# Designing an antibody against Mth938-like domain-containing protein

The target, Mth938-like domain-containing protein: MAWEAGQGHYPYQATIDAYGDGGFRFAEMSHRGSLICLPSGMYAWHVEAAGDVTLVSLARVIESADNIDVLLIGMGPDIAAIPPEIRATLREKGVIVEAVSTGSAIRTYNVLLAENRAVGAALISVEKAR

The starting antibody, heavy and light variable domains: VH: QVQLQQSGADLVRPGASVKLSCTASGFDLTKLFLHWVKQRPEQGLEWIGRIYAQKGGAKYAPKFQDKATLTADTSSNTAYLQLSSLTSEDTAVYYCGRKSKGISWGQGTTLTVSS VL: DIVMTQSQKLMSTSVGDRVSITCKASQIVKEMVAWYQQKPGQSPKPLIYLASNRATGVPDRFTGSGSGTDFTLTINNVQSDDLADYFCLQGFSVPLTFGAGTKLELK

Structure prediction before any mutation:
């Protein structure tokens, strides 16, 4: 069963099994496009580039802030800065933000999720895994 | 009004089991992690574990893996801490807590294990 | 397990003073430290989360600082209502662990 960007919501949080080719694999499925991962589930995310990461594009994460302690933001193939108001808004809600490459974000997210930590991720898709 | 209401004080004999409750009002406990801690005057506060009832998973501190069982009843919005094979070391105050800019705790349940 | 050490078990102070209570982690915990106040017969009250953010309703005379392994709760202009036990919690690694506490009392 293929799951593509913008098609919906998978109601369980999952580790990311693979990434690249503009998408992610999790829970025996493939998703094209960017991805939000929360305790409430996996969601298609419309953000395609680091410059599109804003409080508005992270609204679903912000609404779920009481359910996570850490948010991993995968900024694409390389590190990119995020607007300071994103860190400040999430910190006020008790969430530490780590903005790193998508590959690094996935690795940390998977470790924290396997430890049953309260973790979320917002992952910009990339063409090549590293 | 967001509130965690814990069950009342209990006096039990060694070797028995007990089930302590924590009822949420003003929020759906299945949408949040719920933590449990044990407090004794000489040993301070110890984290027992946490549960995320919607996913059905609980995580325990190693020393409590064979002592404690965390469950939840979504229909009654209530979480439970079951303690087995009670000894005098289980005499303590037990708190449940939820994240809300820090962890907000219930009022606590005093458990006394005595022959 | 990460050990949270509060080396000061008891601190004596006077109303109006500035007091600093320390907490040291045995490993890096970044900023995932909280501070709690507890009075006899009461549940712990959150004071500080994420090392430096005040919980709801906490006066600004309570401040938290630190990152990594060394953390401090500072109480400026101590009032009689601040006489309590204070302890830290790390939320970085499972199991979550608490400091043993620091009791603040009047001289």
């Amino acid at each position: 069963m293929a799951w593509e960007a913008g098609q919906g919501h998978y109601p369980y949080q999952a580790t990311i099994d693979a990434y690249g080719d503009g998408g992610f694999r999790f829970a025996e499925m493939s998703h094209r496009g960017s991805l939000i991962c929360l305790p409430s589930g996996m969601y298609a995310w419309h953000v395609e580039a680091a410059g599109d990461v804003t409080l508005v594009s992270l609204a679903r994460v912000i609404e779920s802030a009481d359910n996570i302690d850490v948010l991993l933001i995968g900024m694409g193939p390389d590190i990119a800065a995020i607007p300071p108001e994103i860190r400040a808004t999430l910190r006020e809600k008790g969430v530490i933000v780590e903005a790193v490459s998508t590959g690094s974000a996935i690795r940390t997210y998977n470790v924290l999720l396997a430890e049953n930590r309260a973790v979320g991720a917002a992952l910009i898709s990339v063409e090549k895994a590293r | 009004q967001v509130q965690l209401q814990q069950s009342g004080a209990d006096l039990v004999r060694p070797g028995a089991s007990v089930k302590l409750s924590c009822t949420a009002s003003g929020f759906d406990l299945t949408k949040l992690f719920l933590h449990w801690v044990k407090q004794r005057p000489e040993q301070g506060l110890e984290w027992i574990g946490r549960i995320y009832a919607q996913k059905g998973g609980a995580k325990y501190a190693p020393k409590f893996q064979d002592k404690a069982t965390l469950t939840a009843d979504t229909s009654s919005n209530t979480a439970y801490l079951q303690l087995s094979s009670l000894t005098s070391e289980d005499t303590a105050v037990y708190y449940c807590g939820r994240k809300s800019k820090g962890i907000s705790w219930g009022q606590g349940t005093t458990l006394t294990v005595s022959s | 397990d990460i050990v949270m050490t509060q080396s000061q078990k008891l601190m004596s102070t006077s109303v109006g003073d500035r007091v600093s209570i320390t907490c040291k982690a045995s490993q890096i915990v970044k900023e995932m430290v909280a501070w709690y106040q507890q009075k006899p017969g009461q549940s712990p009250k959150p004071l500080i989360y994420l090392a430096s953010n005040r919980a709801t309703g906490v006066p600004d005379r309570f401040t938290g600082s630190g990152s990594g392994t060394d953390f401090t709760l500072t109480i400026n202009n101590v009032q009689s209502d601040d006489l309590a036990d204070y302890f830290c919690l790390q939320g970085f690694s499972v199991p979550l662990t608490f400091g043993a506490g620091t009791k603040l009392e009047l001289k």

The site on the target includes helix residues A65 to N67, R91 to K93 and E115, and strand residues V70, I96 and E98. Loops contribute P11, Y12, P39, S40, I68, D69, G94, V95 and N116 to A118.

Structures and binding changes alike are computed predictions, not measurements. Antibody residues are marked heavy or light and numbered sequentially along each chain. Each round modifies the template, the best design so far.

## Round 1: L to H at light position 50

Light L50, in CDR-L2, rests against target R91, G94 and I96, and its backbone hydrogen-bonds to R91. Is the histidine variant predicted to be the better binder?

No, it is predicted to be far worse, and the template stays. No reliable bound arrangement emerges. A polar ring probably suits the greasy surface around target I96 less well than leucine.

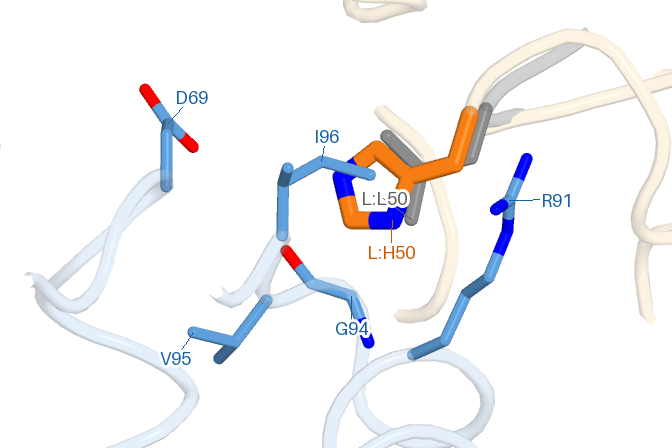
Light L to H at position 50 near target R91, G94 and I96, with the old side chain gray, the new one orange and target residues blue. In every panel, a dashed line is a polar contact in that particular model; a bond that most other predictions lack is treated as absent in the text.

## Round 2: M to E at light position 32

Light M32, in CDR-L1, lies against target V70 and I96. Does glutamate strengthen or weaken the modelled complex?

It does neither, so methionine stays. Glutamate keeps the I96 contact, loses V70 and forms a salt bridge with target R117. The new charge pair may simply offset the lost hydrophobic packing.

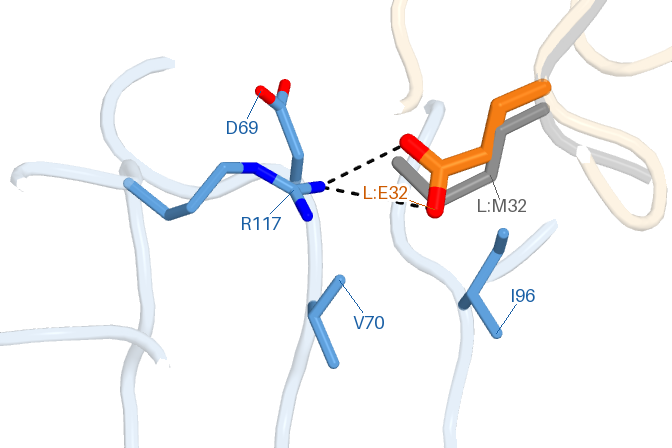
Light M to E at position 32, with target D69, V70, I96 and R117.

## Round 3: Y to E at heavy 52, R to K at heavy 98, Y to W at light 49

Heavy Y52 touches target P39, and heavy R98 forms a salt bridge with target D66. Light Y49, a framework residue, covers target E92 and G94 and hydrogen-bonds to the E92 backbone. Say we make all three substitutions. Gain, loss, or no real change in predicted binding?

A large loss, and none is kept. The complex has no dependable pose. Glutamate removes a ring, lysine changes the geometry of a charge and tryptophan adds bulk, so any of them could be responsible.

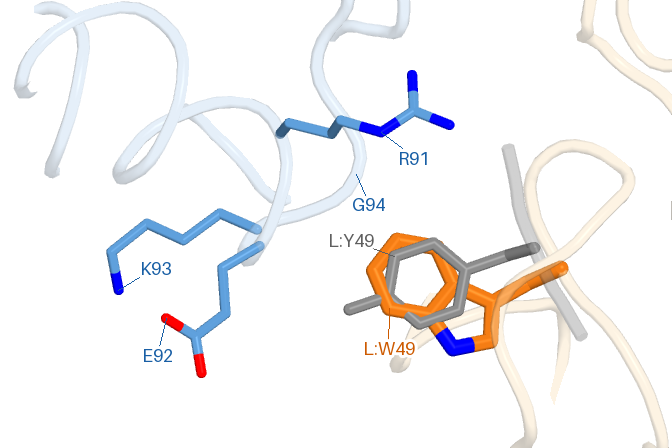
Light Y to W at position 49, with target R91, E92, K93 and G94.

## Round 4: F to Y at light position 92

Light F92, in CDR-L3, hydrogen-bonds to target R117 through its backbone. Does tyrosine weaken the predicted interaction?

No, it is essentially unaffected, and the template stands. The bond persists, plausibly because it needs no particular side-chain tip. Elsewhere, heavy Y52 gains a hydrogen bond to the target P39 backbone, without evident benefit.

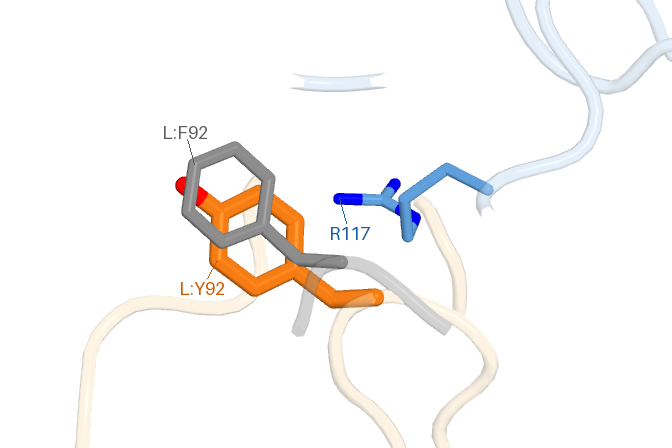
Light F to Y at position 92, beside target R117.

## Round 5: K to L at heavy position 99

Heavy K99, in CDR-H3, forms a salt bridge with target D69, hydrogen-bonds to the backbones of A65, I68 and G94, and presses against D66 and G94. With leucine here, would you expect a stronger or weaker binder?

Much weaker, by prediction, so lysine stays. The variant finds no convincing placement. Lysine's positive tip seems to anchor a pocket lined with oxygen atoms, which leucine cannot satisfy.

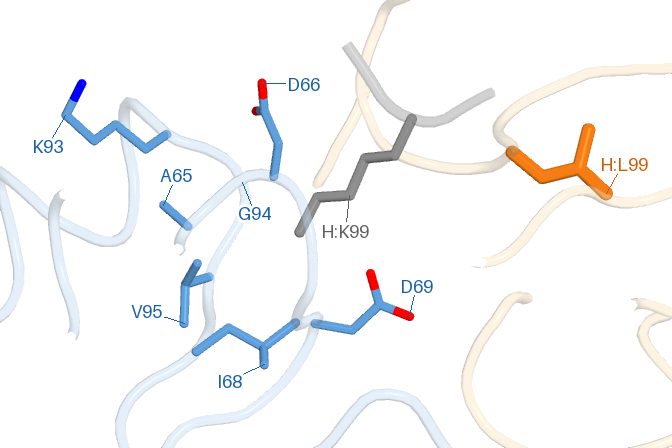
Heavy K to L at position 99, laid onto the template's pose, with target A65, I68, D69 and G94.

## Round 6: Y to L at light position 49

Light Y49 lies over target E92 and G94 and bonds to the E92 backbone. Is the leucine variant predicted to bind better?

No, far worse, and it is dropped. Leucine makes no lasting contact with the target. Light N53 gains a hydrogen bond to the target R91 backbone, while light K30 loses its salt bridge with target E98. Leucine probably lacks both the reach and the hydroxyl this spot calls for.

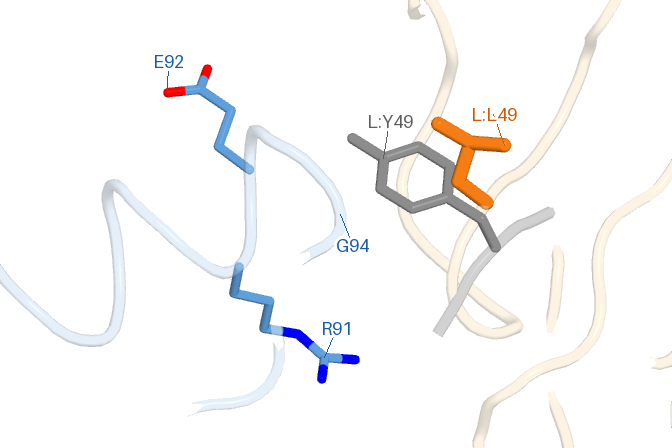
Light Y to L at position 49, with target R91, E92 and G94.

## Round 7: Y to R at light position 49

Arginine is long and can donate hydrogen bonds. In place of the tyrosine that meets target E92 and G94, does it strengthen or weaken the modelled complex?

It weakens it greatly, leaving no credible pose, and tyrosine stays. Although target E92 is acidic, the position appears to prefer tyrosine's flat ring and placed hydroxyl to a flexible positive charge.

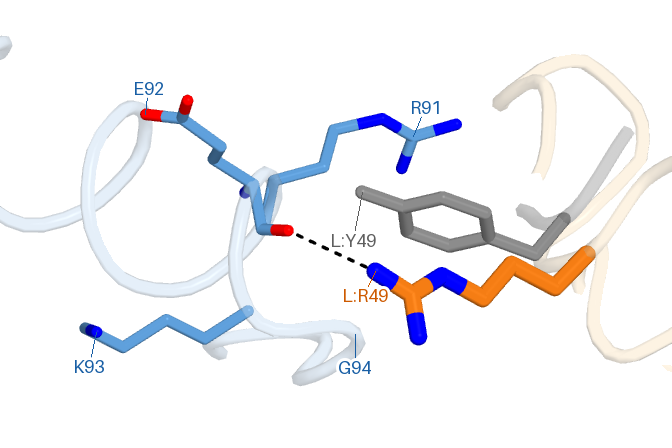
Light Y to R at position 49, with target R91, E92, K93 and G94.

## Round 8: Y to R at light 49, L to F at light 50, F to Y at light 92

Light Y49 and L50 together cover target R91, E92, G94 and I96, while light F92 bonds to target R117. Say we combine these substitutions. Gain, loss, or no real change in predicted binding?

A large loss, again without a settled pose, and the template is unchanged. The arginine was damaging alone and could explain this, so we learn little about phenylalanine at light 50.

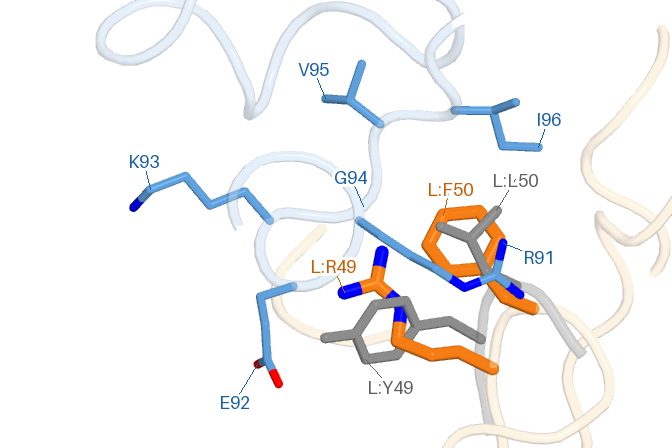
Light Y to R at position 49 and L to F at position 50, with target R91 to I96.

## Round 9: L to H at heavy 32, Q to G at heavy 54, K to N at heavy 55

Heavy L32, in CDR-H1, rests on target D66. In CDR-H2, heavy Q54 has no consistent contact and heavy K55 only grazes target Q13. Do these substitutions weaken the predicted interaction?

No, it tightens, and this variant becomes the template. Heavy N55 settles against target Y12, heavy H32 brushes D66 and N67, and heavy G54 stays out of contact. Heavy K99 loses its bond to the target A65 backbone. Glycine and asparagine both suit tight turns and may help CDR-H2 fit, but no single substitution can be credited.

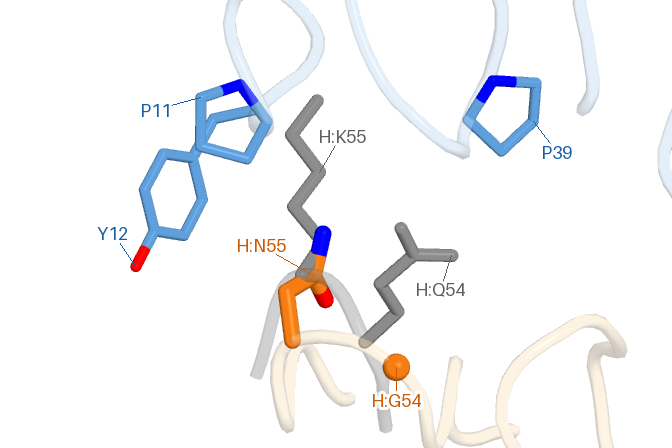
Heavy Q to G at position 54 and K to N at position 55, with the old binder laid onto the new pose near target P11, Y12 and P39.

## Round 10: Y to F at heavy 52, N to D at heavy 55, K to D at heavy 101

In the new template, heavy Y52 contacts target P39 and S40, heavy N55 meets Y12, and heavy K101 lies against E92 in a salt bridge. Would you expect these substitutions to give a stronger or weaker binder?

A far weaker one is predicted, and the template holds. Heavy F52 and D55 keep their predecessors' contacts, and heavy K99 regains its A65 bond. Heavy D101, however, scarcely reaches target E92. Turning attraction into repulsion there is the likeliest cause, though it is not tested alone.

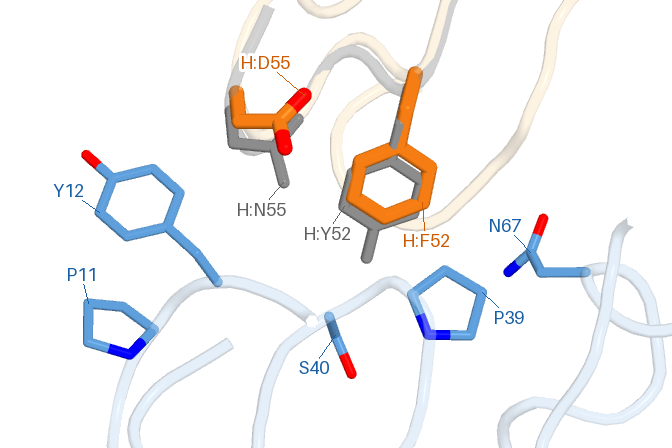
Heavy Y to F at position 52 and N to D at position 55, with target P11, Y12, P39, S40 and N67.

## Round 11: Y to F at heavy position 52

This substitution alone removes the hydroxyl from the ring touching target P39 and S40. Is the variant predicted to be the better binder?

Yes, and it becomes the template. Phenylalanine keeps both contacts and adds target N67, although the salt bridge from light K30 to target E98 disappears. The ring may sit more snugly without its hydroxyl. This also points to one or both aspartates as the trouble in round 10.

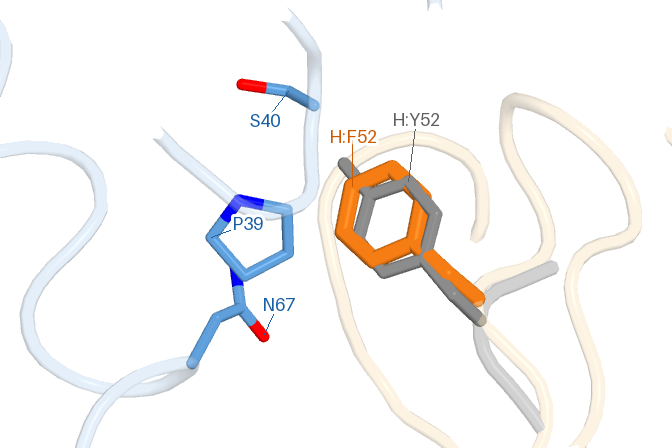
Heavy Y to F at position 52, with target P39, S40 and N67.

## Round 12: F to W at heavy position 33

Heavy F33 now lies against target P39 and N67, with its backbone hydrogen-bonded to N67. Does tryptophan strengthen or weaken the modelled complex?

Neither, so phenylalanine stays. Tryptophan keeps these contacts and adds a hydrogen bond to the N67 backbone, and light K30 pairs with target E98 again. The contacts do not explain why these additions bring no gain.

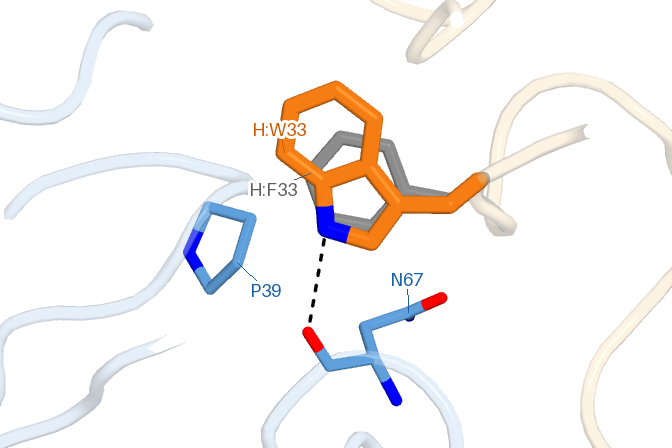
Heavy F to W at position 33, with target P39 and N67.

## Round 13: H to S at heavy 32, M to R at light 32, Y to H at light 49

Heavy H32 skims target D66 and N67, light M32 now rests on D69 and I96, and light Y49 holds E92 and G94. Say we replace all three. Gain, loss, or no real change in predicted binding?

A large loss, and none is carried forward. Heavy S32 only grazes N67, and light H49 loses steady contact. Light R32 bonds to the D69 backbone but leaves I96 and nears the like-charged target R117. Heavy F33 and K99 lose hydrogen bonds to N67 and I68, and heavy K101 stops nestling against E92. Losing the tyrosine and adding repulsion are both plausible causes.

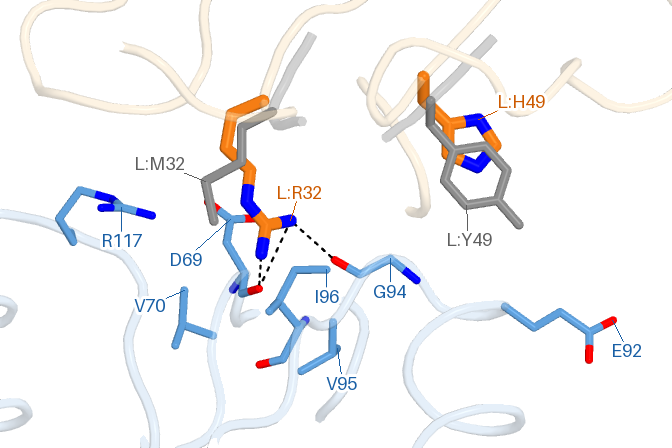
Light M to R at position 32 and Y to H at position 49, with target D69, E92, G94, I96 and R117.

## Round 14: F to W at heavy 33, G to T at light 91, F to Y at light 92

Heavy F33 meets target P39 and N67, light G91 just reaches D69, and light F92 lies against and bonds to R117. Do these substitutions weaken the predicted interaction?

No, it is essentially unaffected, and the template stands. Tryptophan again adds its bond to the N67 backbone, while threonine and tyrosine preserve the earlier contacts. These positions seem to tolerate a little extra bulk.

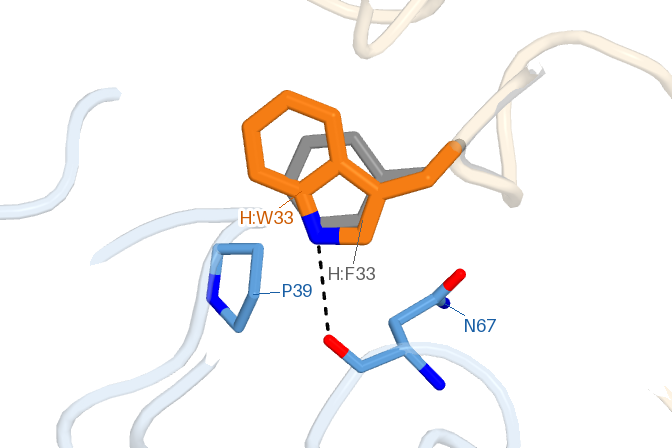
Heavy F to W at position 33, with target P39 and N67.

## What this target wants from a binder

The best design comes from round 11: VH: QVQLQQSGADLVRPGASVKLSCTASGFDLTKHFLHWVKQRPEQGLEWIGRIFAGNGGAKYAPKFQDKATLTADTSSNTAYLQLSSLTSEDTAVYYCGRKSKGISWGQGTTLTVSS VL: DIVMTQSQKLMSTSVGDRVSITCKASQIVKEMVAWYQQKPGQSPKPLIYLASNRATGVPDRFTGSGSGTDFTLTINNVQSDDLADYFCLQGFSVPLTFGAGTKLELK

It carries L to H at position 32, Y to F at 52, Q to G at 54 and K to N at 55, all in the heavy chain. It is predicted to bind far better than the start, with a confidently modelled interface.

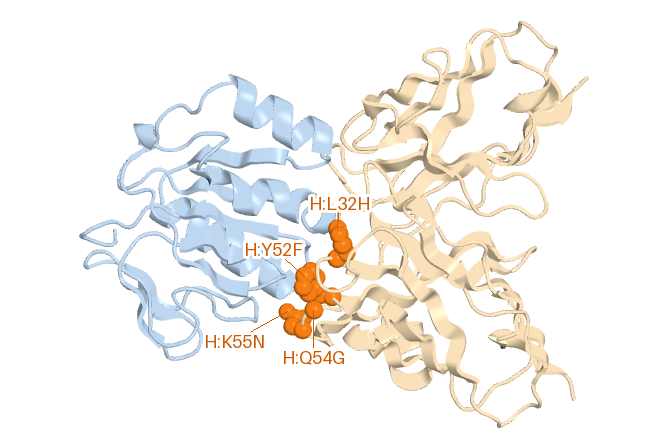
The final complex, target pale blue and binder pale orange, with side chains that differ from the start as orange spheres.

The predictions favor lysine at heavy 99 for the pocket at target D69, tyrosine at light 49 over E92 and G94, and leucine over histidine at light 50 beside I96. Heavy R98 and K101 supply positive charges for target D66 and E92, and light E31 a negative one for R91, though none is tested alone. Heavy R50 and K59 hydrogen-bond to target N116.

Near target P39, they favor phenylalanine at heavy 52. Heavy G54 and N55 accompany it, with N55 finally touching Y12 and bonding to the P11 and P39 backbones. Heavy 33 and light 92 each accept either aromatic residue tried, and light 32 accepts methionine or glutamate.

The predictions argue against replacing heavy K99 or light Y49. Less certainly, they also disfavor an acid facing target E92 and a positive charge beside target R117.